# Designing a minibinder for a GCN5-related N-acetyltransferase

The target is a GCN5-related N-acetyltransferase from Gloeocapsa sp. PCC 7428.

Target sequence: MRSQPCMETRRLHENDLELLASAIWLLIPEEDRSDNIASDAYLKQALTDKNCYFILSEIDSTLIGYLSAFRFPAVETTSFQVYLCDIVVDKNFRRKGIGTRMIEELKRCA

Starting binder: QYPPLRSEHLEPWRDPKDGKEWFVQTVVVRPDENGEIEPFVILRNKKGEVKEVKMADTDIDFQ

Predicted starting complex, target first:
């Protein structure tokens, strides 16, 4: 029996260091990366920060999408707001709603 | 002022309600007027006007 492709979209946590590093390397364009890819210590610190959101999409364990966001207080509105910083979808998987799916996962996690 | 969303390309969006072409600045997840957490798209047009719309009220393709 042939299995269907499995797509997963989820927030990354401290145990997802290798996945985050892979997503940055594979999905973020080279011109947007520093000469030194962020250290493991930095990435682990970011992943443990409750105000940092990293969301990843995979299909059959292939990394296809990445989103980063940051939660901050908005003093003028007396509420927290989550600001979308990066969104990248693999060019071969665009126009399939994956970006929207990652934003909906961000909504669910906020 | 929100920094621009880092993305390779987002197509301009034509809002059917005003007929204008809008460019996505970013998305903010925050409570709406009823306290419901929703994503809002921050839009800017060529004249520099800015508006926010609920993402659910748009057909914007976020890649």

All structures here are computed models, and the binding outcomes are predictions drawn from them, not measurements.

## Step 1

Problem: The binder's loop residue Tyr2 packs against target Tyr83. Indicate whether Y2F raises, lowers or preserves predicted binding relative to the reference, the best design so far (here, the starting binder).

Solution: It preserves it, and the reference stands. Phe2 still meets Tyr83, so the hydroxyl seems dispensable. Elsewhere, binder Pro3 loses Tyr83, and binder Asp61 gains a salt bridge to target Arg95.

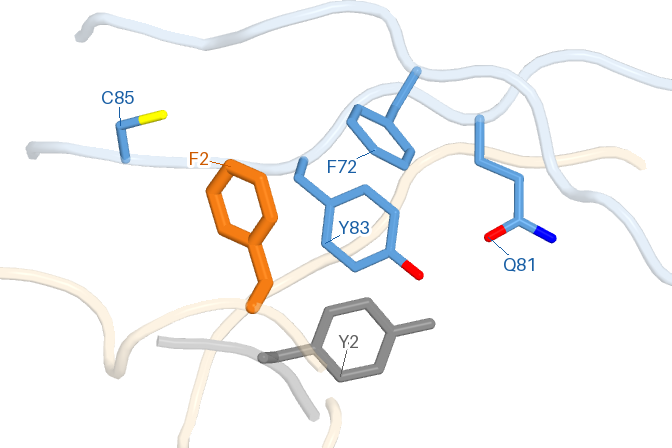
Y2F near target Phe72 and Tyr83, with the old side chain gray, the new one orange and target residues blue. Only one of the repeated predictions is pictured each time, with dashes for its possible hydrogen bonds; the text follows the consensus of the predictions, so the two can differ.

## Step 2

Problem: Binder Leu5 lies along the target strand from Leu84 to Ile87. Binder Thr26, in strand 2, touches target Tyr83 and hydrogen-bonds to the Leu84 backbone. Would L5W+T26I make a stronger or weaker predicted binder?

Solution: Neither; it is comparable to the reference, which stays. Trp5 touches only Leu84, Ile26 cannot make the hydrogen bond, and binder Tyr2 and Pro3 leave Tyr83. New contacts from binder Asp61 and Gln63 to target Arg95 and Arg94 may compensate.

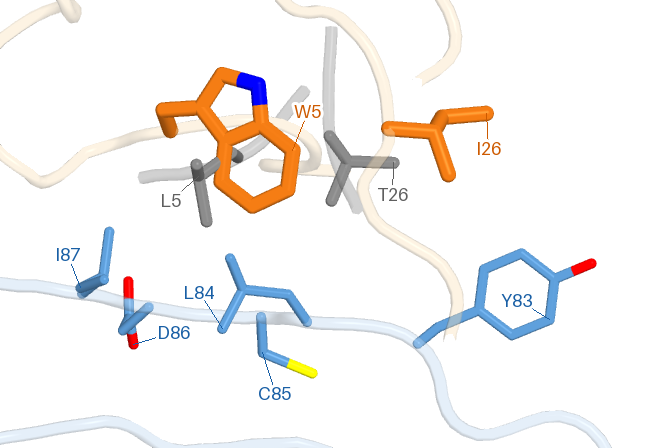
L5W+T26I beside target Tyr83 through Ile87.

## Step 3

Problem: Gln63, the binder's C-terminus, packs on target Val89, hydrogen-bonds to its backbone and pairs backbones with target Arg95. Could you check whether Q63G gives the target a stronger predicted partner?

Solution: Yes, a stronger partner, and Q63G joins the reference. Gly63 keeps the Arg95 bond, while binder His9 takes over the bond to Val89. Binder Ser7 now packs on target Ile87, and binder Asp61 on Arg95. Removing the side chain probably lets these neighbors settle closer.

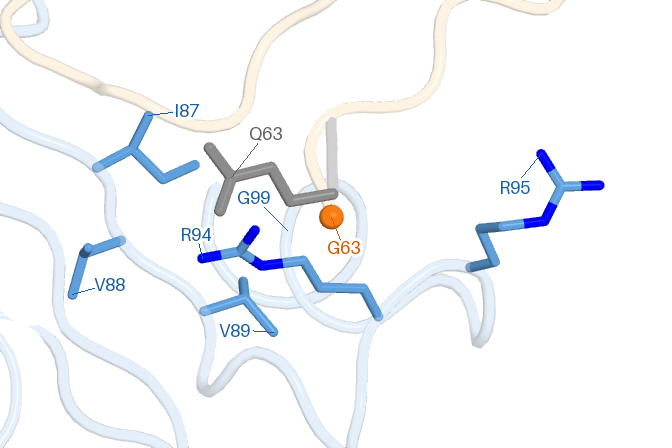
Q63G near target Val89, Arg94 and Arg95.

## Step 4

Problem: In binder strand 2, Val29 pairs backbones with target Val82 and touches Leu106 and Lys107 on a target helix. Claim: the V29L variant and the reference are predicted to bind about equally. True or false?

Solution: True, so the reference is kept. Leu29 retains those contacts and adds packing on Val82, but binder Val27 loses target Ile103 and binder Pro39 loses Lys107. The gain and losses may cancel.

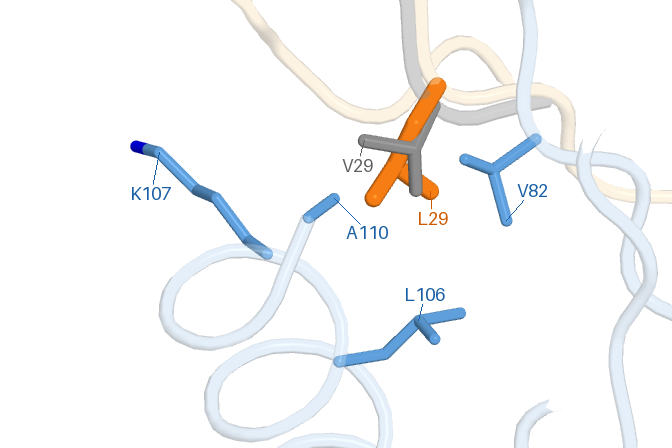
V29L among target Val82, Leu106 and Lys107.

## Step 5

Problem: The binder's loop residue Glu11 has no stable contact with the target. Does E11R raise, lower or preserve predicted binding?

Solution: It preserves it, leaving the reference unchanged. Arg11 brings positive charge near target Arg95, but flexible, exposed side chains can probably avoid much of the repulsion.

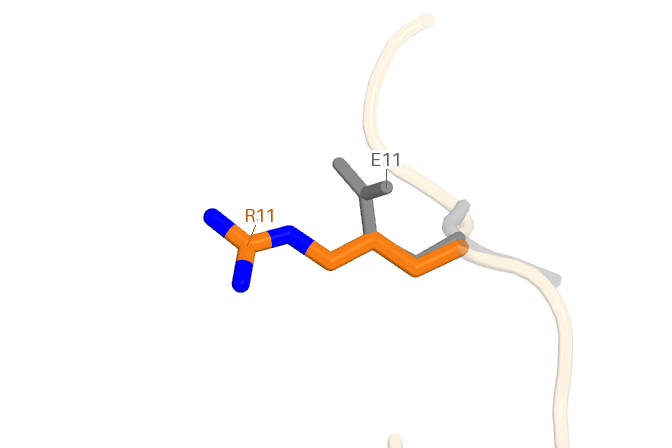
E11R, with no target residue close enough to be drawn.

## Step 6

Problem: In the current reference, binder Tyr2 touches both Phe72 and Tyr83 of the target. If Y2F were made now, would you expect a stronger or weaker binder?

Solution: Neither; predicted binding is comparable, and Tyr2 stays. Phe2 keeps only Tyr83, suggesting that the Phe72 contact adds little.

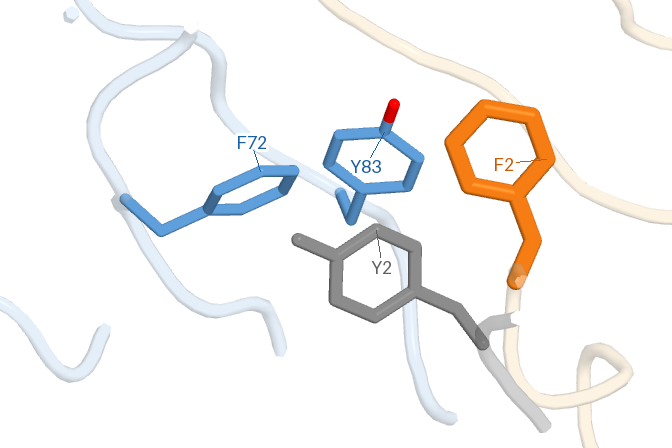
Y2F beside target Phe72 and Tyr83.

## Step 7

Problem: Ile37, in binder strand 3, only grazes target Lys107 and Ala110. Can you tell whether I37E gives the target a stronger predicted partner?

Solution: No, an equivalent one, and the reference holds. Glu37 is just as peripheral and forms no salt bridge with Lys107, while binder Val29 loses touch with that lysine. A complementary charge seems to offer little without close contact.

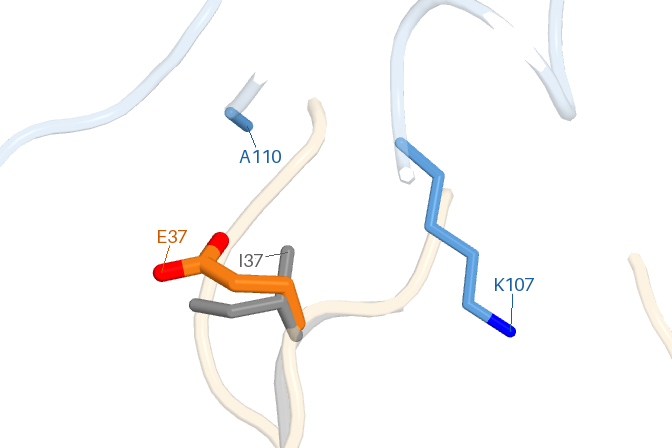
I37E near target Lys107 and Ala110.

## Step 8

Problem: Binder Gly63 makes a backbone hydrogen bond with target Arg95. Claim: G63D leaves predicted binding about equal to the reference. True or false?

Solution: False; the variant is predicted to bind worse and is dropped. Asp63 packs against target Val89 and the loop leading into the helix, hydrogen-bonding to the backbone from Arg95 through Gly99. Yet binder His9 loses its Val89 bond, and binder Asp61 its packing on Arg95. Displacing neighbors and burying a charge may cost more than the new bonds return.

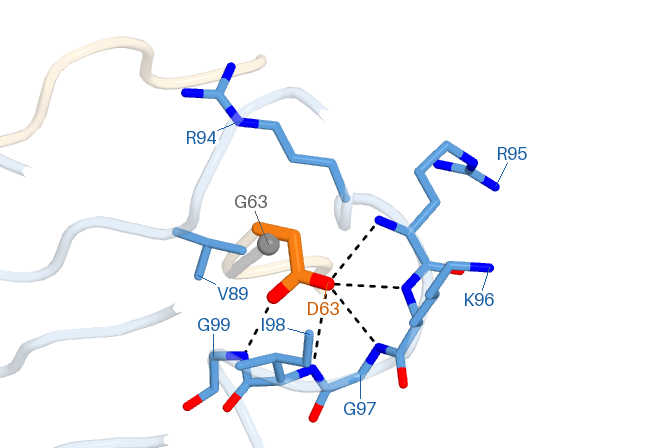
G63D against target Val89 and Arg94 through Gly99.

## Step 9

Problem: Pro31, in binder strand 2, rests on target Ser79. Indicate whether P31T raises, lowers or preserves predicted binding.

Solution: It preserves it, and Pro31 is retained. Thr31 touches target Thr78 instead, and binder Ile37 picks up target Ala110. This edge of the interface appears tolerant.

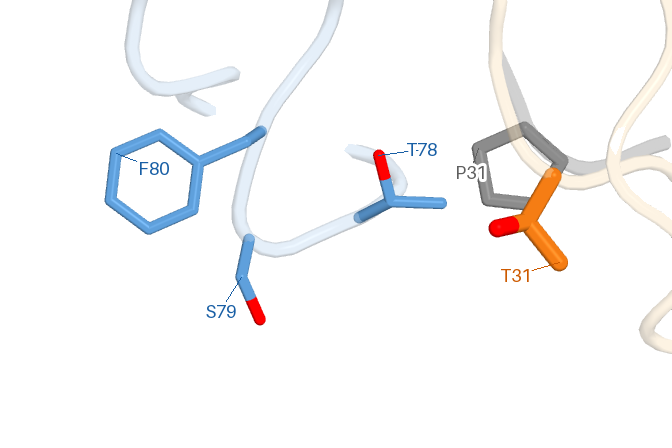
P31T near target Thr78, Ser79 and Phe80.

## Step 10

Problem: Binder His9 packs on target Val88 and Arg94 and hydrogen-bonds to the Val89 backbone. Binder Val29 pairs with target Val82 and touches Leu106 and Lys107. Would H9W+V29I give a stronger or weaker predicted binder?

Solution: Neither, so the reference stays. Ile29 reproduces valine's contacts. Trp9 trades the Val89 hydrogen bond for packing, and binder Ser7 loses its bond to target Ile87. The larger ring may offset the missing polar contacts.

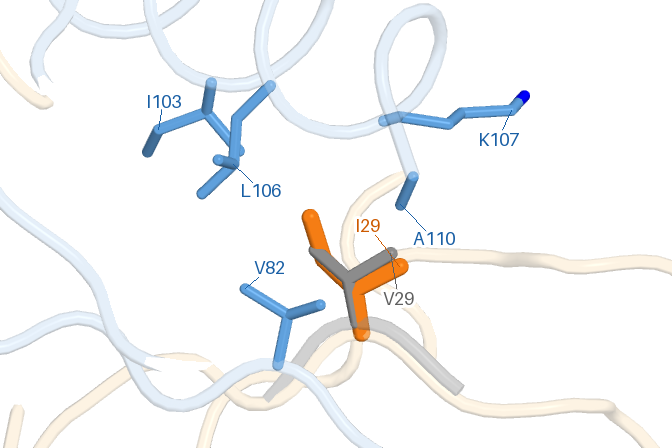
V29I among target Val82, Ile103, Leu106 and Lys107.

## Step 11

Problem: Binder Ser7 packs on target Ile87 and hydrogen-bonds to its backbone. The binder's loop residue Phe62 covers Gly99 and Ile103 on the target helix. Could you check whether S7Q+F62M makes a stronger predicted partner?

Solution: No, an equivalent one, and neither substitution is kept. Gln7 retains only the packing. Binder His9 loses its bond to target Val89, while binder Arg6 gains one to the backbone of target Asp32. Met62 covers the same helix patch, plausibly because it too is large and hydrophobic.

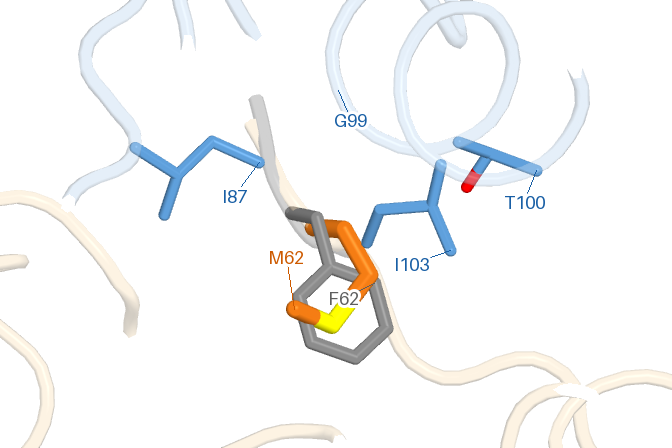
F62M near target Ile87, Gly99, Thr100 and Ile103.

## Step 12

Problem: Binder Gly63 holds target Arg95 through its backbone alone. Claim: the G63W variant and the reference have about equal predicted binding. True or false?

Solution: False; the variant is predicted to bind worse, so glycine stays. Trp63 keeps that bond and packs on target Val88, Val89 and Arg94. However, binder Arg6 and Ser7 lose their hydrogen bonds to the target backbone at Cys85 and Ile87. The bulky ring likely pries their loop away.

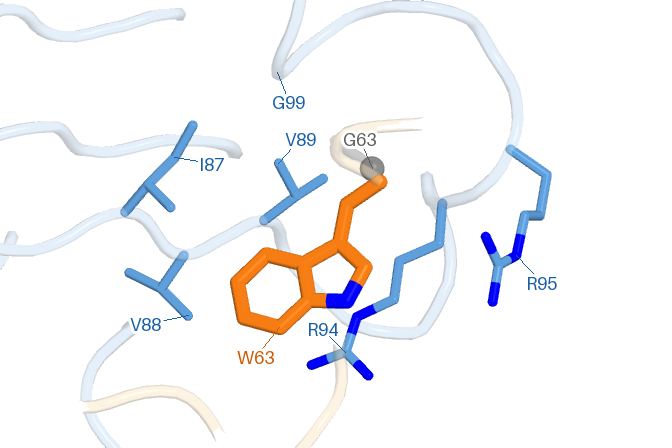
G63W beside target Val88, Val89, Arg94 and Arg95.

## Step 13

Problem: Glu38, in binder strand 3, forms a salt bridge with target Lys107, and binder Phe62 lies on target Gly99 and Ile103. Does E38D+F62E raise, lower or preserve predicted binding?

Solution: It lowers it sharply, and the pair is discarded. Asp38 keeps the salt bridge. Glu62 stays on the helix and hydrogen-bonds to target Thr100, while binder His9 loses its bond to target Val89 and binder Val27 leaves Ile103. Charge on a hydrophobic patch is the likelier cause, though neither substitution is tested alone.

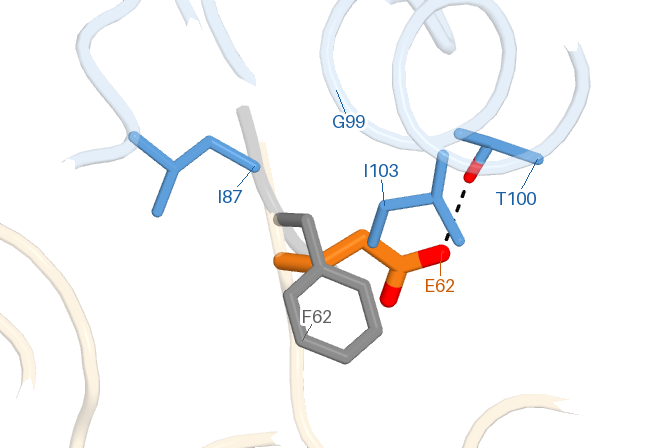
F62E against target Gly99, Thr100 and Ile103.

## Step 14

Problem: The binder's loop residue Glu8 touches target Pro29, and binder Phe62 shields target Gly99 and Ile103. If E8Y+F62T were made, would you expect a stronger or weaker binder?

Solution: Much weaker by prediction, so the reference stands. Tyr8 adds target Val88, and Thr62 stays on the helix with new hydrogen bonds to target Thr100. Binder Ser7 and Pro39 lose their packing on target Ile87 and Lys107. The pair cannot be separated, but this result and step 13 suggest that polar bonds poorly replace hydrophobic bulk at position 62.

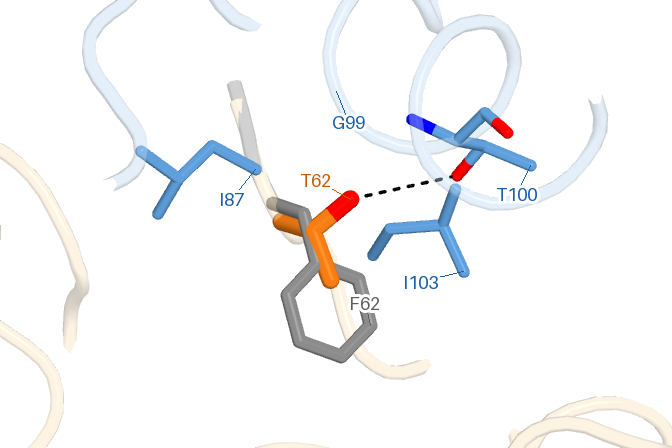
F62T against target Gly99, Thr100 and Ile103.

## Step 15

Problem: Binder His9 contacts target Val88, Val89 and Arg94, near the backbone bond from binder Gly63 to target Arg95. Can you tell whether H9N+G63D makes a stronger predicted partner?

Solution: No, a weaker one, which is set aside. Asn9 merely brushes Arg94, and Asp63 repeats its contacts from step 8. Binder Asp61 again loses its packing on Arg95, while binder Arg6 gains packing on target Asp32. G63D alone already lowers predicted binding, and a smaller residue at position 9 does not rescue it.

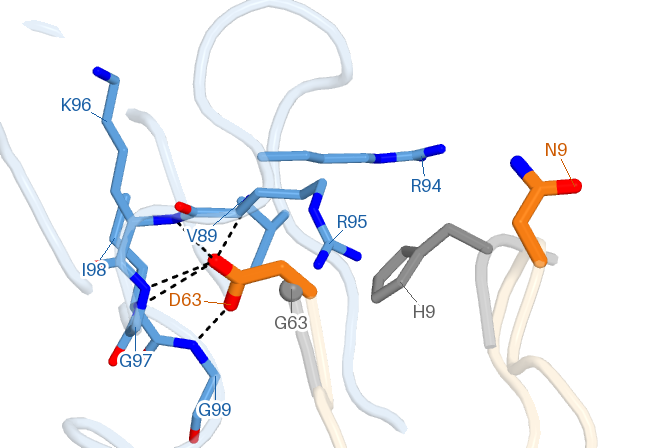
H9N+G63D near target Val89 and Arg94 through Gly99.

## Step 16

Problem: Binder Glu8 touches target Pro29, while Pro39, in binder strand 3, packs on target Ile103 and Lys107. Claim: E8P+P39A and the reference are predicted to bind about equally. True or false?

Solution: False; the variant is predicted to bind better and becomes the reference. Pro8 touches both Pro29 and target Val88, while Ala39 keeps only Lys107. Binder Ile37 gains packing on Lys107, but binder Val27 leaves Ile103 and binder Pro31 leaves target Ser79. Proline may stiffen the loop, and alanine may suit the strand better, but neither can be credited alone.

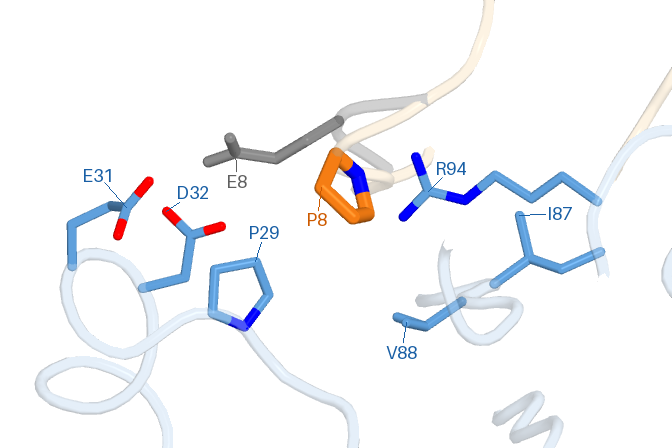
E8P near target Pro29 and Val88.

## Step 17

Problem: Binder Leu5 packs along target Leu84 to Ile87. Val27, in binder strand 2, packs on Leu84 and pairs with its backbone. Indicate whether L5K+V27T raises, lowers or preserves predicted binding.

Solution: It lowers it, and the reference is kept. Thr27 retains valine's contacts, but Lys5 leaves the strand and only skims target Asp32. Binder Arg6 loses its backbone bonds to target Cys85 and Ile87, and binder Pro8 leaves target Pro29. Losing a hydrophobic anchor probably loosens the loop, though the more polar Thr27 may contribute.

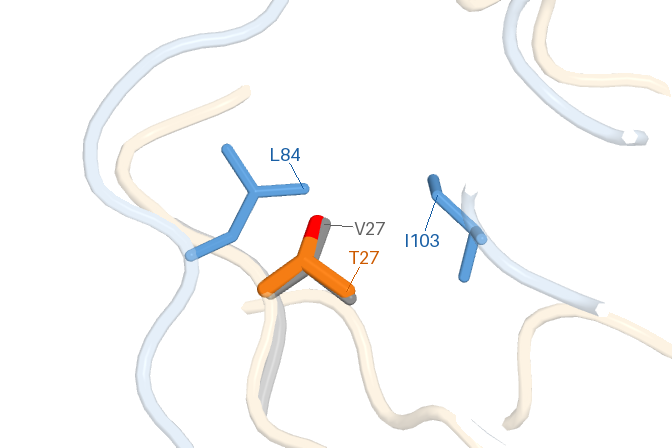
V27T near target Leu84 and Ile103.

## What the predictions favor

The best design carries E8P+P39A+Q63G. It has a confidently modelled interface and is predicted to bind far better than the starting binder.

Final binder: QYPPLRSPHLEPWRDPKDGKEWFVQTVVVRPDENGEIEAFVILRNKKGEVKEVKMADTDIDFG

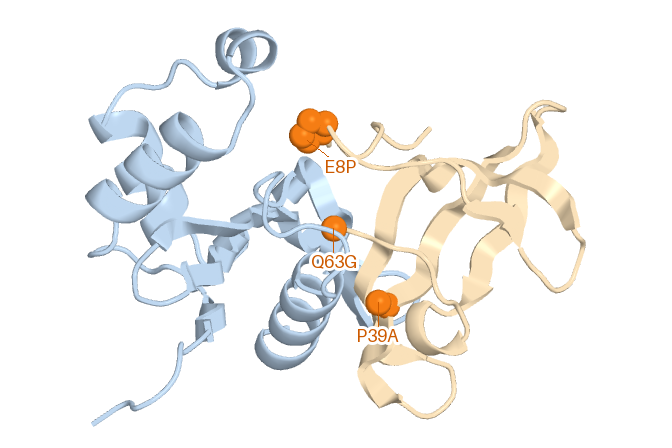
The whole final complex, with the target pale blue, the binder pale orange and side chains that differ from the start as orange spheres.

The predictions favor a binder that pairs backbones with the target's strand: binder Val27 with Leu84, Val29 with Val82, and Arg6 with Cys85 and Ile87. Binder Arg6 and Glu38 add salt bridges to target Asp86 and Lys107, and binder Asp61 adds one to target Arg95.

Hydrophobic side chains appear to support this pairing. The models accept leucine or tryptophan at binder position 5, valine, leucine or isoleucine at 29, and phenylalanine or methionine at 62, over target Gly99 and Ile103. Proline at 8 is favored together with alanine at 39, while positions 2, 11, 31 and 37 tolerate the changes tried.

Glycine is preferred at binder position 63, apparently leaving room for binder His9 to reach target Val89. The predictions argue against bulk or charge at 63 and, less directly, against polar replacements at 5 and 62, even when these bring new contacts.